Biochemist: What is the starting design, and how does it sit? The target is a DUF2799 domain-containing protein from Vibrionales: MKKISYLTVFLLLGCSSVPQTAEEYWFGQGERFGSRGHNIETDALAKMKEKVPFNEAAYLDGYNKGISEYCDPFQAFEKGIRGVRYTGQCDEQKEVVMIKAEWQRGWDAFIGYDFGYK

The binder is an antibody Fv: VH: QVQLVQSGAEVKKPGASVKVSCKAFGYSFLYSAIHWVRQAPGQGLEWVGWITAYNGDTNYAQKFQGRVTMTRDTSISTAYMELSRLRSDDTAVYYCARKTLGYPDRADFDYWGQGTMVTVSS VL: DIQMTQSPSSVSASVGDRVTIACRASQSIDDNLNWYQQRPGKAPQLLIYAASNLHSGVPSRFSGSGSGTDFTLTINSLQPEDFATYYCQQSDNYPRTFGGGTKLEIK

Structure prediction before any mutation:
């Protein structure tokens, strides 16, 4: 009676404030870190685990989605030409050879643009 | 606390295959790649390839392409390396080694298994 | 492939000596170089990563330097437990490649 009715009424009214589950939270954090190329084991996780029960599967799923986007071979030239240094961020990606080649090509153009005549 | 434990020594004849296992303890296996490195008796170290634990992607040294297969079983935190069509110059100790994924990881192989001796003789 | 050339191939030294081991890459690898110690019958152990950073638990008598193509590992005040073979390894590209090793013998 009472418990189902209240939750259903909120969803039917289209209220925007749906509580984020631990699964949703950790997928989102994984995706955020992965899409920025951050280390999968960041120091920040310890504090976050104190506040939200850790869902490792969700975190890994989000991270792997994010890092595959970050390491997209077609984006590697754009990172290089913007002056982002390659420091091994994508070394364990299947397309690593293409990623590094395009990154270097972008980096060479970045140096040419910012130093001597381009 | 981090430990990689490999399967025991193997003696094989030329033309056979060998499958070496590497079980991870003390860390989240899915956060890593497992690299394989071999060392012939009295010789230096030679990289064989890697497998990512999460999705099973692989990268093999060209020298081993077509003869090596790397797999893993995430339910038991174990990586495998299978080398086929063995010949005498495949005689070596085969090591697994861990690499943590992501940036800015600057270390490569921070933990190694104890090694598995594979002897190929007629 | 990036070729790693290590010298000397062996060295004999006394406890307390300073020993320097050289490693050269066939192309620039920036600071993407690791050093490993391998004691007889044991797996390699990481000593130094990114050319100059000591791995956790490694004694301060070990140090690394260099960038580009030329790198050195230095052991100050050699101890009996430093009897081992030392390998450099580049982490700039695949395949990962190692130097031929330097065997350190202690009298």

Structural biologist: All structures and binding outcomes here are computed by a model, and none is measured. Numbering is sequential along each chain; H: and L: mark the antibody's heavy and light chains, and unprefixed residues are the target's.

Both chains converge on a target loop bearing Asp91 and Glu92. H:Trp50 packs against Glu92, H:His35 hydrogen-bonds to it and H:Lys99 forms a salt bridge with it, while L:Arg96 pairs with Asp91. H:Leu30, H:Tyr31 and H:Tyr54 rest against Leu60 on a target helix. This design is our first reference.

Biochemist: What happens with asparagine in place of L:Tyr94?

Structural biologist: This CDR-L3 tyrosine lies against Asp91 and hydrogen-bonds to Glu92. The mutant scores far below the reference. The model cannot place it reliably, so I can only infer that asparagine is too short to fill the tyrosine's space.

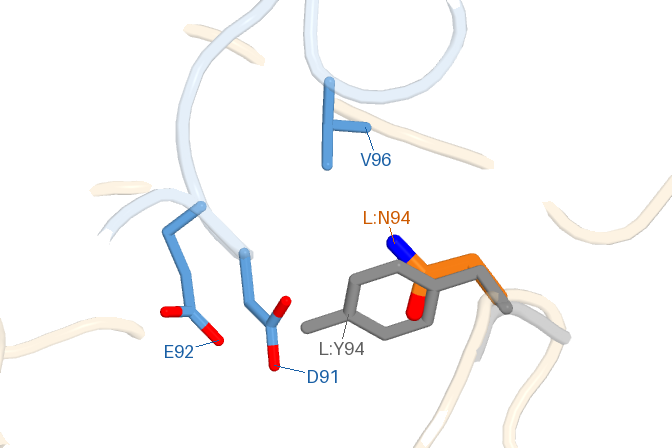
Asparagine in place of L:Tyr94, with the old side chain gray, the new one orange, and target Asp91, Glu92 and Val96 blue. Here and below, any dashes link polar atoms that lie close in one sampled model; the discussion ignores those that don't recur across predictions.

Biochemist: And phenylalanine in place of L:Tyr94?

Structural biologist: The same contacts with Asp91 and Glu92 are at stake, and the result is a large predicted loss. The ring still meets Asp91, but the hydrogen bond is gone, suggesting that the hydroxyl matters in this background.

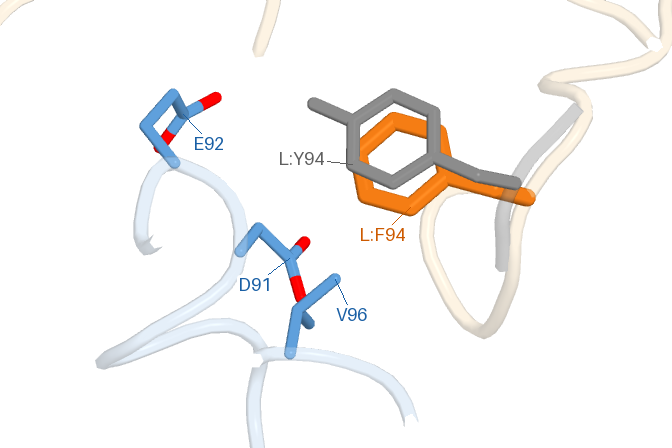
Phenylalanine in place of L:Tyr94, with target Asp91, Glu92 and Val96.

Biochemist: What about phenylalanine in place of H:Leu101?

Structural biologist: The leucine, in CDR-H3, rests on Glu92. Predicted binding is about the same, so the reference stands. Phenylalanine keeps that contact and its backbone hydrogen-bonds to Asn39, while H:Thr52 loses touch with Glu92. These changes may offset each other.

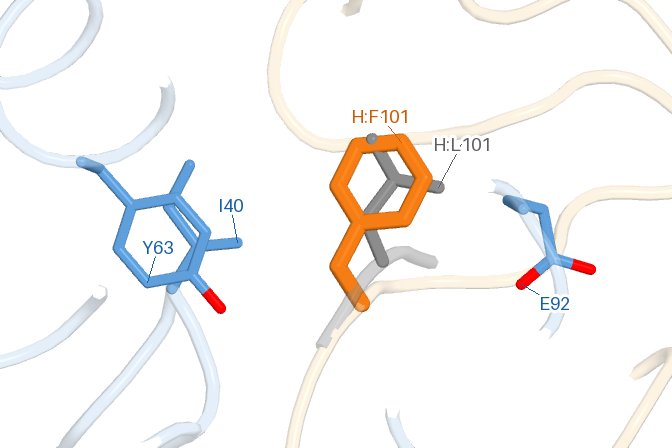
Phenylalanine in place of H:Leu101, with target Ile40, Tyr63 and Glu92.

Biochemist: And asparagine in place of H:Gly102?

Structural biologist: This CDR-H3 glycine only grazes His38, Asn39, Ile40 and Tyr63. The edit is expected to enhance affinity, and the mutant becomes the reference. Asparagine packs against Asn39 and hydrogen-bonds to Glu41 and to the backbones of Ile40 and Glu41. H:Pro104 also meets Asn39, though H:Tyr103 loses its backbone-to-backbone bonds with Gly37 and Asn39. An amide both donates and accepts hydrogen bonds, which probably suits this stretch of target loop.

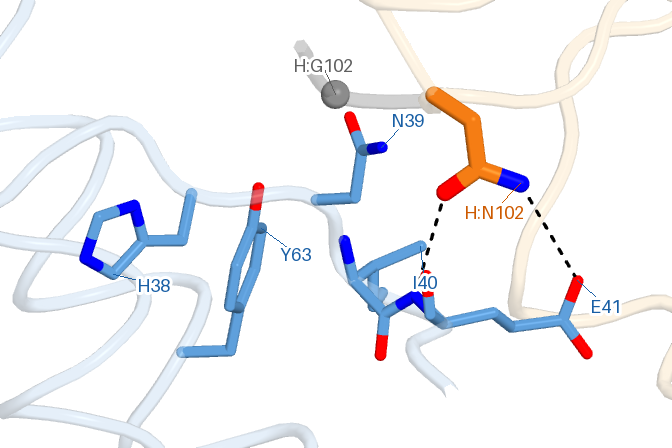
Asparagine in place of H:Gly102, with target His38, Asn39, Ile40, Glu41 and Tyr63.

Biochemist: How does phenylalanine in place of H:Tyr31 fare?

Structural biologist: The CDR-H1 tyrosine sits among Ile40, Glu41, Glu56 and Leu60. The mutant scores about level with the reference and is set aside. The ring retains all those partners except Glu56. Elsewhere, H:Tyr54 gains Ile40 and H:Asn55 bonds to Asn64, while H:Ser28 loses Glu56, and H:Ala33 and H:His35 lose Glu92. The hydroxyl appears dispensable here.

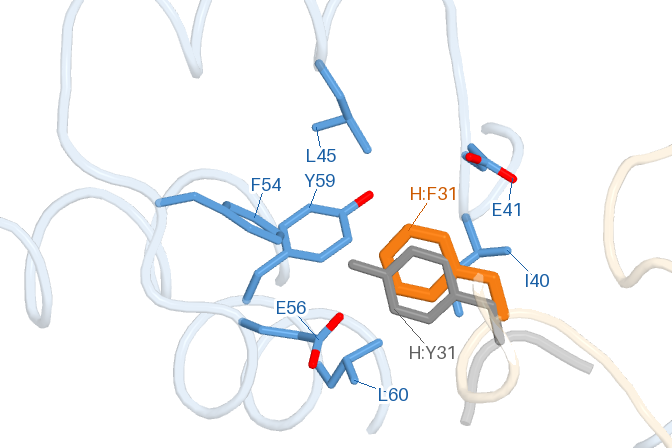
Phenylalanine in place of H:Tyr31, with target residues including Ile40, Glu41, Glu56 and Leu60.

Biochemist: What about methionine in place of H:Asp57?

Structural biologist: This CDR-H2 aspartate lies against Lys94. Predicted binding is much weaker, and no dependable pose emerges. A negative charge beside that lysine is probably useful, and methionine offers none.

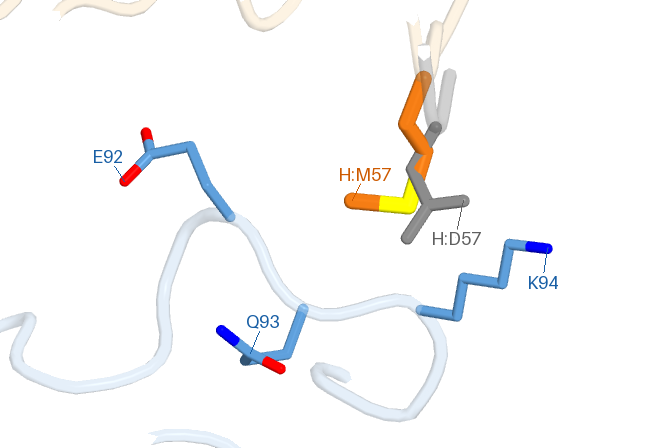
Methionine in place of H:Asp57, with target Glu92, Gln93 and Lys94.

Biochemist: And glutamine in place of H:Lys99?

Structural biologist: The lysine, in CDR-H3, packs against Glu92 and forms a salt bridge with it. The mutant is far less likely to bind, by the model, and its placement is uncertain. Glutamine is polar but neutral, so it presumably leaves the acidic loop short of a countercharge.

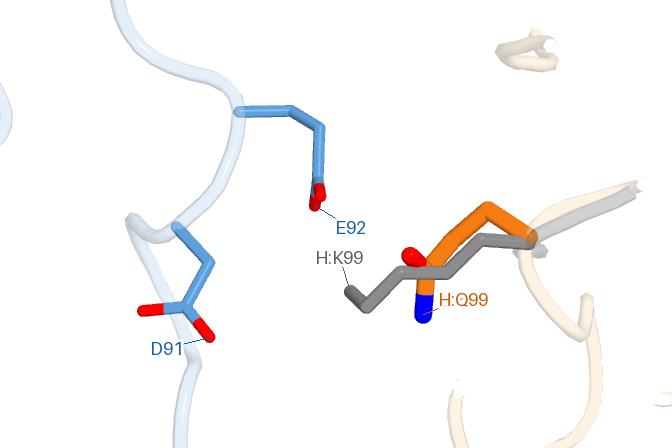
Glutamine in place of H:Lys99, overlaid on the reference pose, with target Asp91 and Glu92.

Biochemist: What does asparagine in place of H:Tyr103 do?

Structural biologist: This CDR-H3 tyrosine contacts Gly37, His38 and Gln89. It hydrogen-bonds to the backbone of Gly37 and, through its own backbone, to Asn39. The edit is expected to reduce affinity. Asparagine merely brushes Asn39 and Thr87, and although H:Asn102 picks up Gln89, H:Ser28 and H:Tyr31 lose Glu56. The shorter side chain probably cannot span the two target loops.

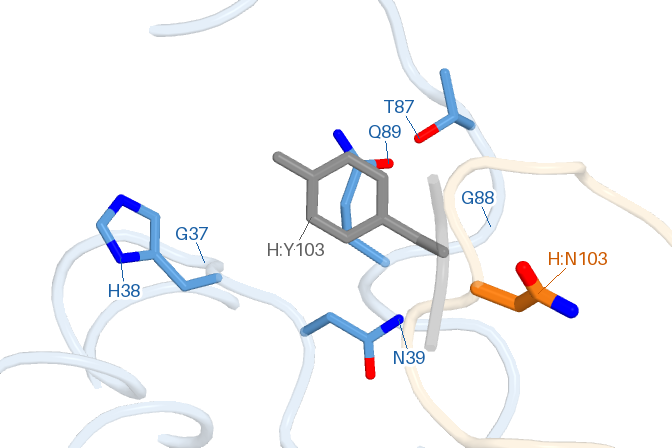
Asparagine in place of H:Tyr103, with target Gly37 to Asn39 and Thr87 to Gln89.

Biochemist: And tyrosine in place of H:Arg106?

Structural biologist: The CDR-H3 arginine touches Thr87 and sits near Arg85, another positive charge. Predicted affinity is essentially unchanged, so arginine stays. Tyrosine finds no consistent partner. H:Trp50 gains Gln93, H:Asp105 meets Gln89 as H:Tyr103 leaves it, and L:Tyr94 bonds to the Asp91 backbone. Relief from repulsion may be balanced by lost packing.

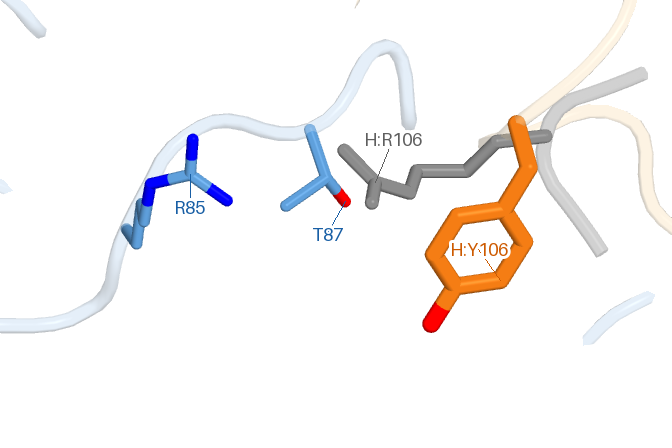
Tyrosine in place of H:Arg106, with target Arg85 and Thr87.

Biochemist: What about lysine in place of L:Tyr94?

Structural biologist: The tyrosine still rests on Asp91 and bonds to Glu92. This edit brings a large predicted loss, with no trustworthy pose. Despite the acidic neighbors, a flexible, positive side chain apparently cannot stand in for the ring.

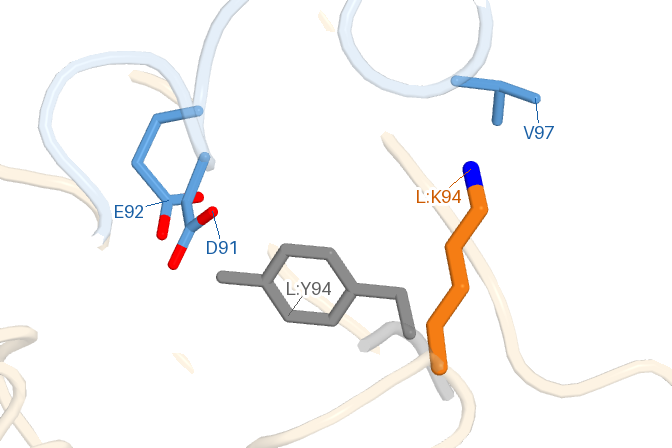
Lysine in place of L:Tyr94, with target Asp91, Glu92 and Val97.

Biochemist: And serine in place of H:Tyr103?

Structural biologist: The tyrosine lies against Gly37, His38 and Gln89, with hydrogen bonds to Gly37 and Asn39. The mutant scores below the reference. Serine hardly reaches Asn39, so, as with asparagine, a small polar group seems unable to cover the surface the ring does.

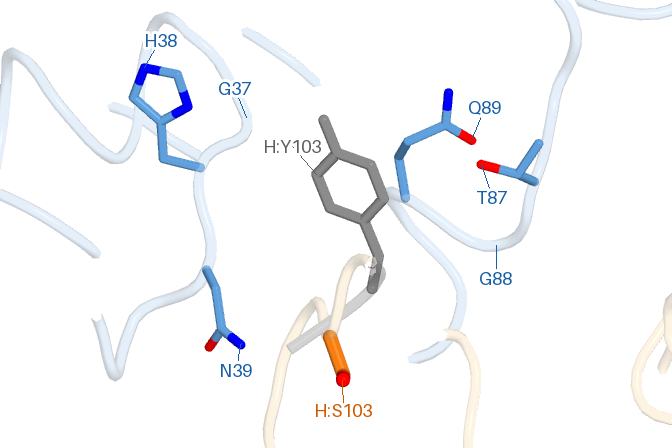
Serine in place of H:Tyr103, with target Gly37 to Asn39 and Thr87 to Gln89.

Biochemist: How does glutamate in place of H:Asn102 fare?

Structural biologist: The asparagine contacts Asn39 and hydrogen-bonds to Ile40 and Glu41. The edit is expected to reduce affinity sharply, and the model settles on no clear pose. Glutamate is longer, lacks the amide's hydrogen-bond donor and would probably repel Glu41.

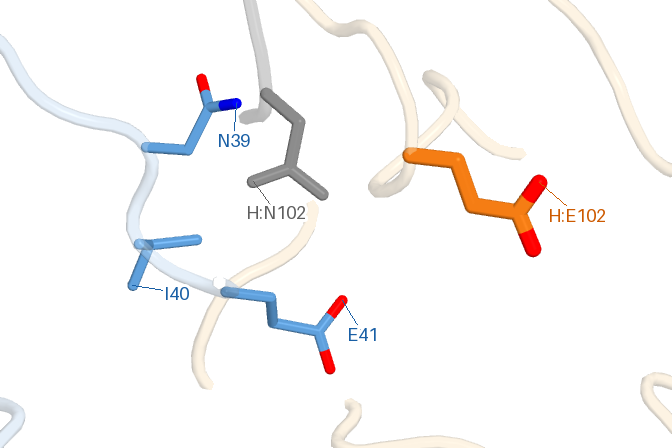
Glutamate in place of H:Asn102, overlaid on the reference pose, with target Asn39, Ile40 and Glu41.

Biochemist: What about valine in place of H:Thr52?

Structural biologist: This CDR-H2 threonine sits against Glu92. Predicted binding is stronger, making this mutant the reference. Valine keeps the contact, H:Leu30 and H:Trp50 gain packing with Glu56 and Gln93 respectively, and H:Tyr31 bonds to Glu56. Hydrogen bonds from H:Ser28 to Glu56 and H:Tyr54 to Asp61 disappear, as does H:Pro104's contact with Asn39. A methyl may fit better than a hydroxyl beside the carbon chain of Glu92, but the contacts don't clearly explain the gain.

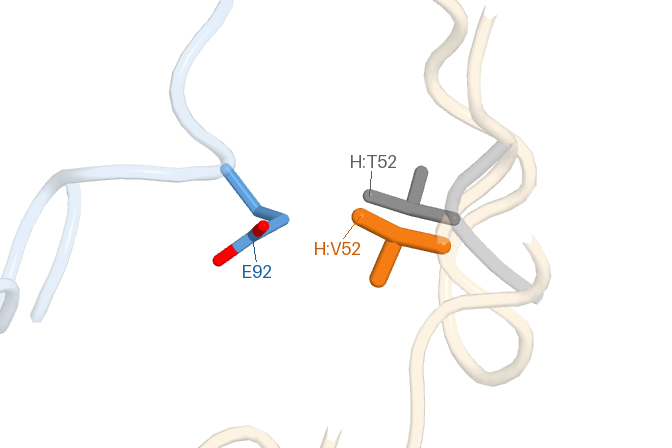
Valine in place of H:Thr52, with target Glu92.

Biochemist: And glutamate in place of H:Pro104?

Structural biologist: The CDR-H3 proline only skims Thr87. The edit gives a predicted gain and is carried into the reference. Glutamate packs against Asn39 and hydrogen-bonds to it through its backbone. Proline lacks a backbone NH and restricts loop shape, so the benefit may owe more to removing proline than to adding charge.

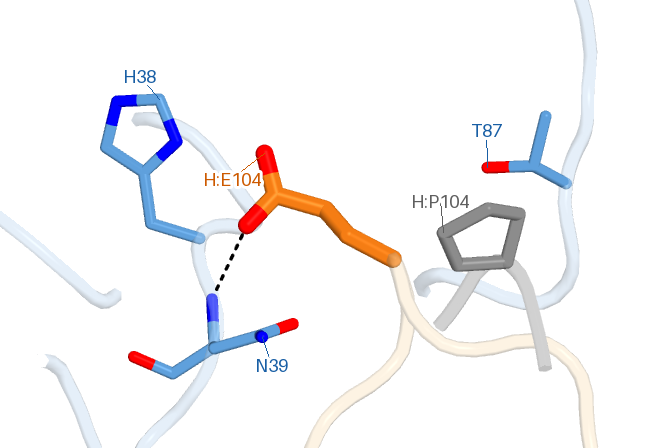
Glutamate in place of H:Pro104, with target His38, Asn39 and Thr87.

Biochemist: What does glutamate in place of L:Arg96 do?

Structural biologist: This CDR-L3 arginine forms a salt bridge with Asp91. The mutant scores far below the reference. Glutamate makes no lasting contact and the pose shifts, parting H:Trp50 from Gln93 and costing H:Asp57 and H:Glu104 their packing with Lys94 and Asn39. Reversing the charge likely turns attraction into repulsion.

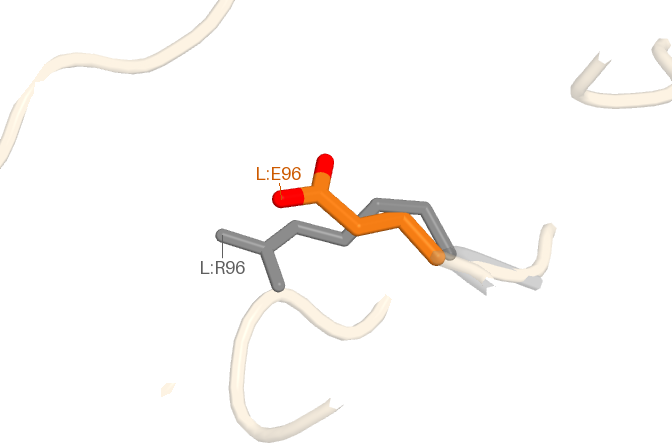
Glutamate in place of L:Arg96, with the reference overlaid on the mutant's pose and no target residue near enough to draw.

Biochemist: And phenylalanine in place of L:Tyr94, on the current reference?

Structural biologist: The tyrosine now contacts Val96 as well as Asp91, and still bonds to Glu92. Predicted binding is about the same, so tyrosine remains. Phenylalanine touches only Val96, and H:Lys99 loses its salt bridge with Glu92. The same edit is a large predicted loss in the starting design, so the intervening edits may together make the interface less dependent on this hydroxyl.

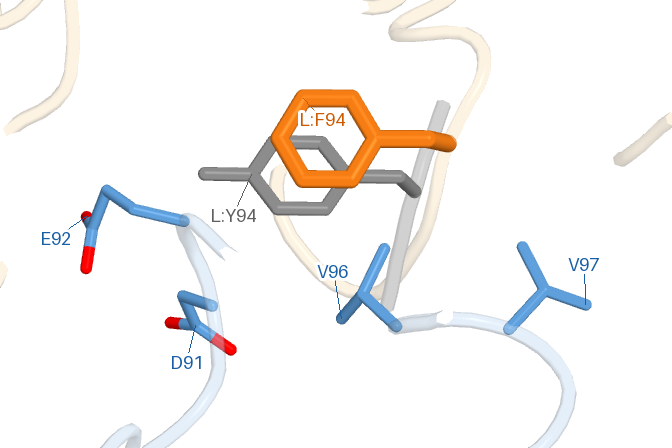
Phenylalanine in place of L:Tyr94, with target Asp91, Glu92, Val96 and Val97.

Biochemist: Which design ranks highest overall?

Structural biologist: The one combining H:Val52, H:Asn102 and H:Glu104 with the starting light chain. It scores far above the start, and its interface is predicted with confidence.

Its sequence is: VH: QVQLVQSGAEVKKPGASVKVSCKAFGYSFLYSAIHWVRQAPGQGLEWVGWIVAYNGDTNYAQKFQGRVTMTRDTSISTAYMELSRLRSDDTAVYYCARKTLNYEDRADFDYWGQGTMVTVSS VL: DIQMTQSPSSVSASVGDRVTIACRASQSIDDNLNWYQQRPGKAPQLLIYAASNLHSGVPSRFSGSGSGTDFTLTINSLQPEDFATYYCQQSDNYPRTFGGGTKLEIK

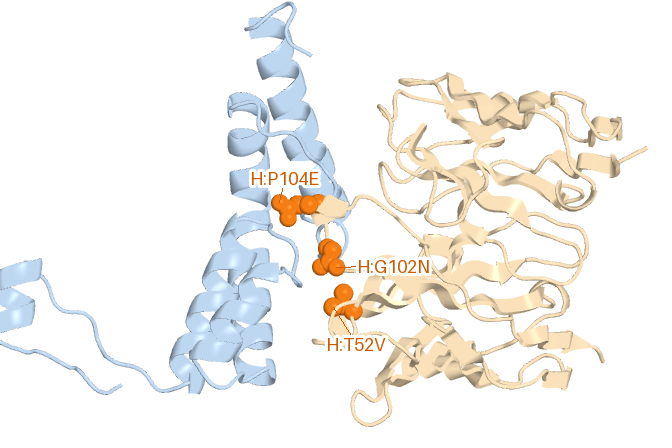
The whole final complex, with the target pale blue, the binder pale orange and side chains that differ from the start as orange spheres.

Biochemist: So what does this target want from a binder?

Structural biologist: The predictions favor complementary charges around its loop from Asp91 to Lys94: positive H:Lys99 and L:Arg96 for the two acids, and negative H:Asp57 for the lysine. They also favor packing around those acids, with valine at H:52 and an aromatic ring at L:94. Tyrosine is the safer ring there, since phenylalanine is tolerated in only one of two backgrounds.

Along Asn39 to Glu41, they favor a CDR-H3 that offers hydrogen bonds and surface: an amide at H:102, a large aromatic at H:103, and glutamate over proline at H:104, probably for its backbone. H:Leu30, H:Tyr31 and H:Tyr54 supply nonpolar cover for Leu60. There is some latitude at H:31 and H:101, which accept phenylalanine, and at H:106, which accepts tyrosine.

They disfavor neutralizing H:Lys99 or H:Asp57, reversing the charge of L:Arg96, putting an acid at H:102 beside Glu41, shrinking H:Tyr103 to a small polar residue, and trading the ring of L:Tyr94 for asparagine or lysine.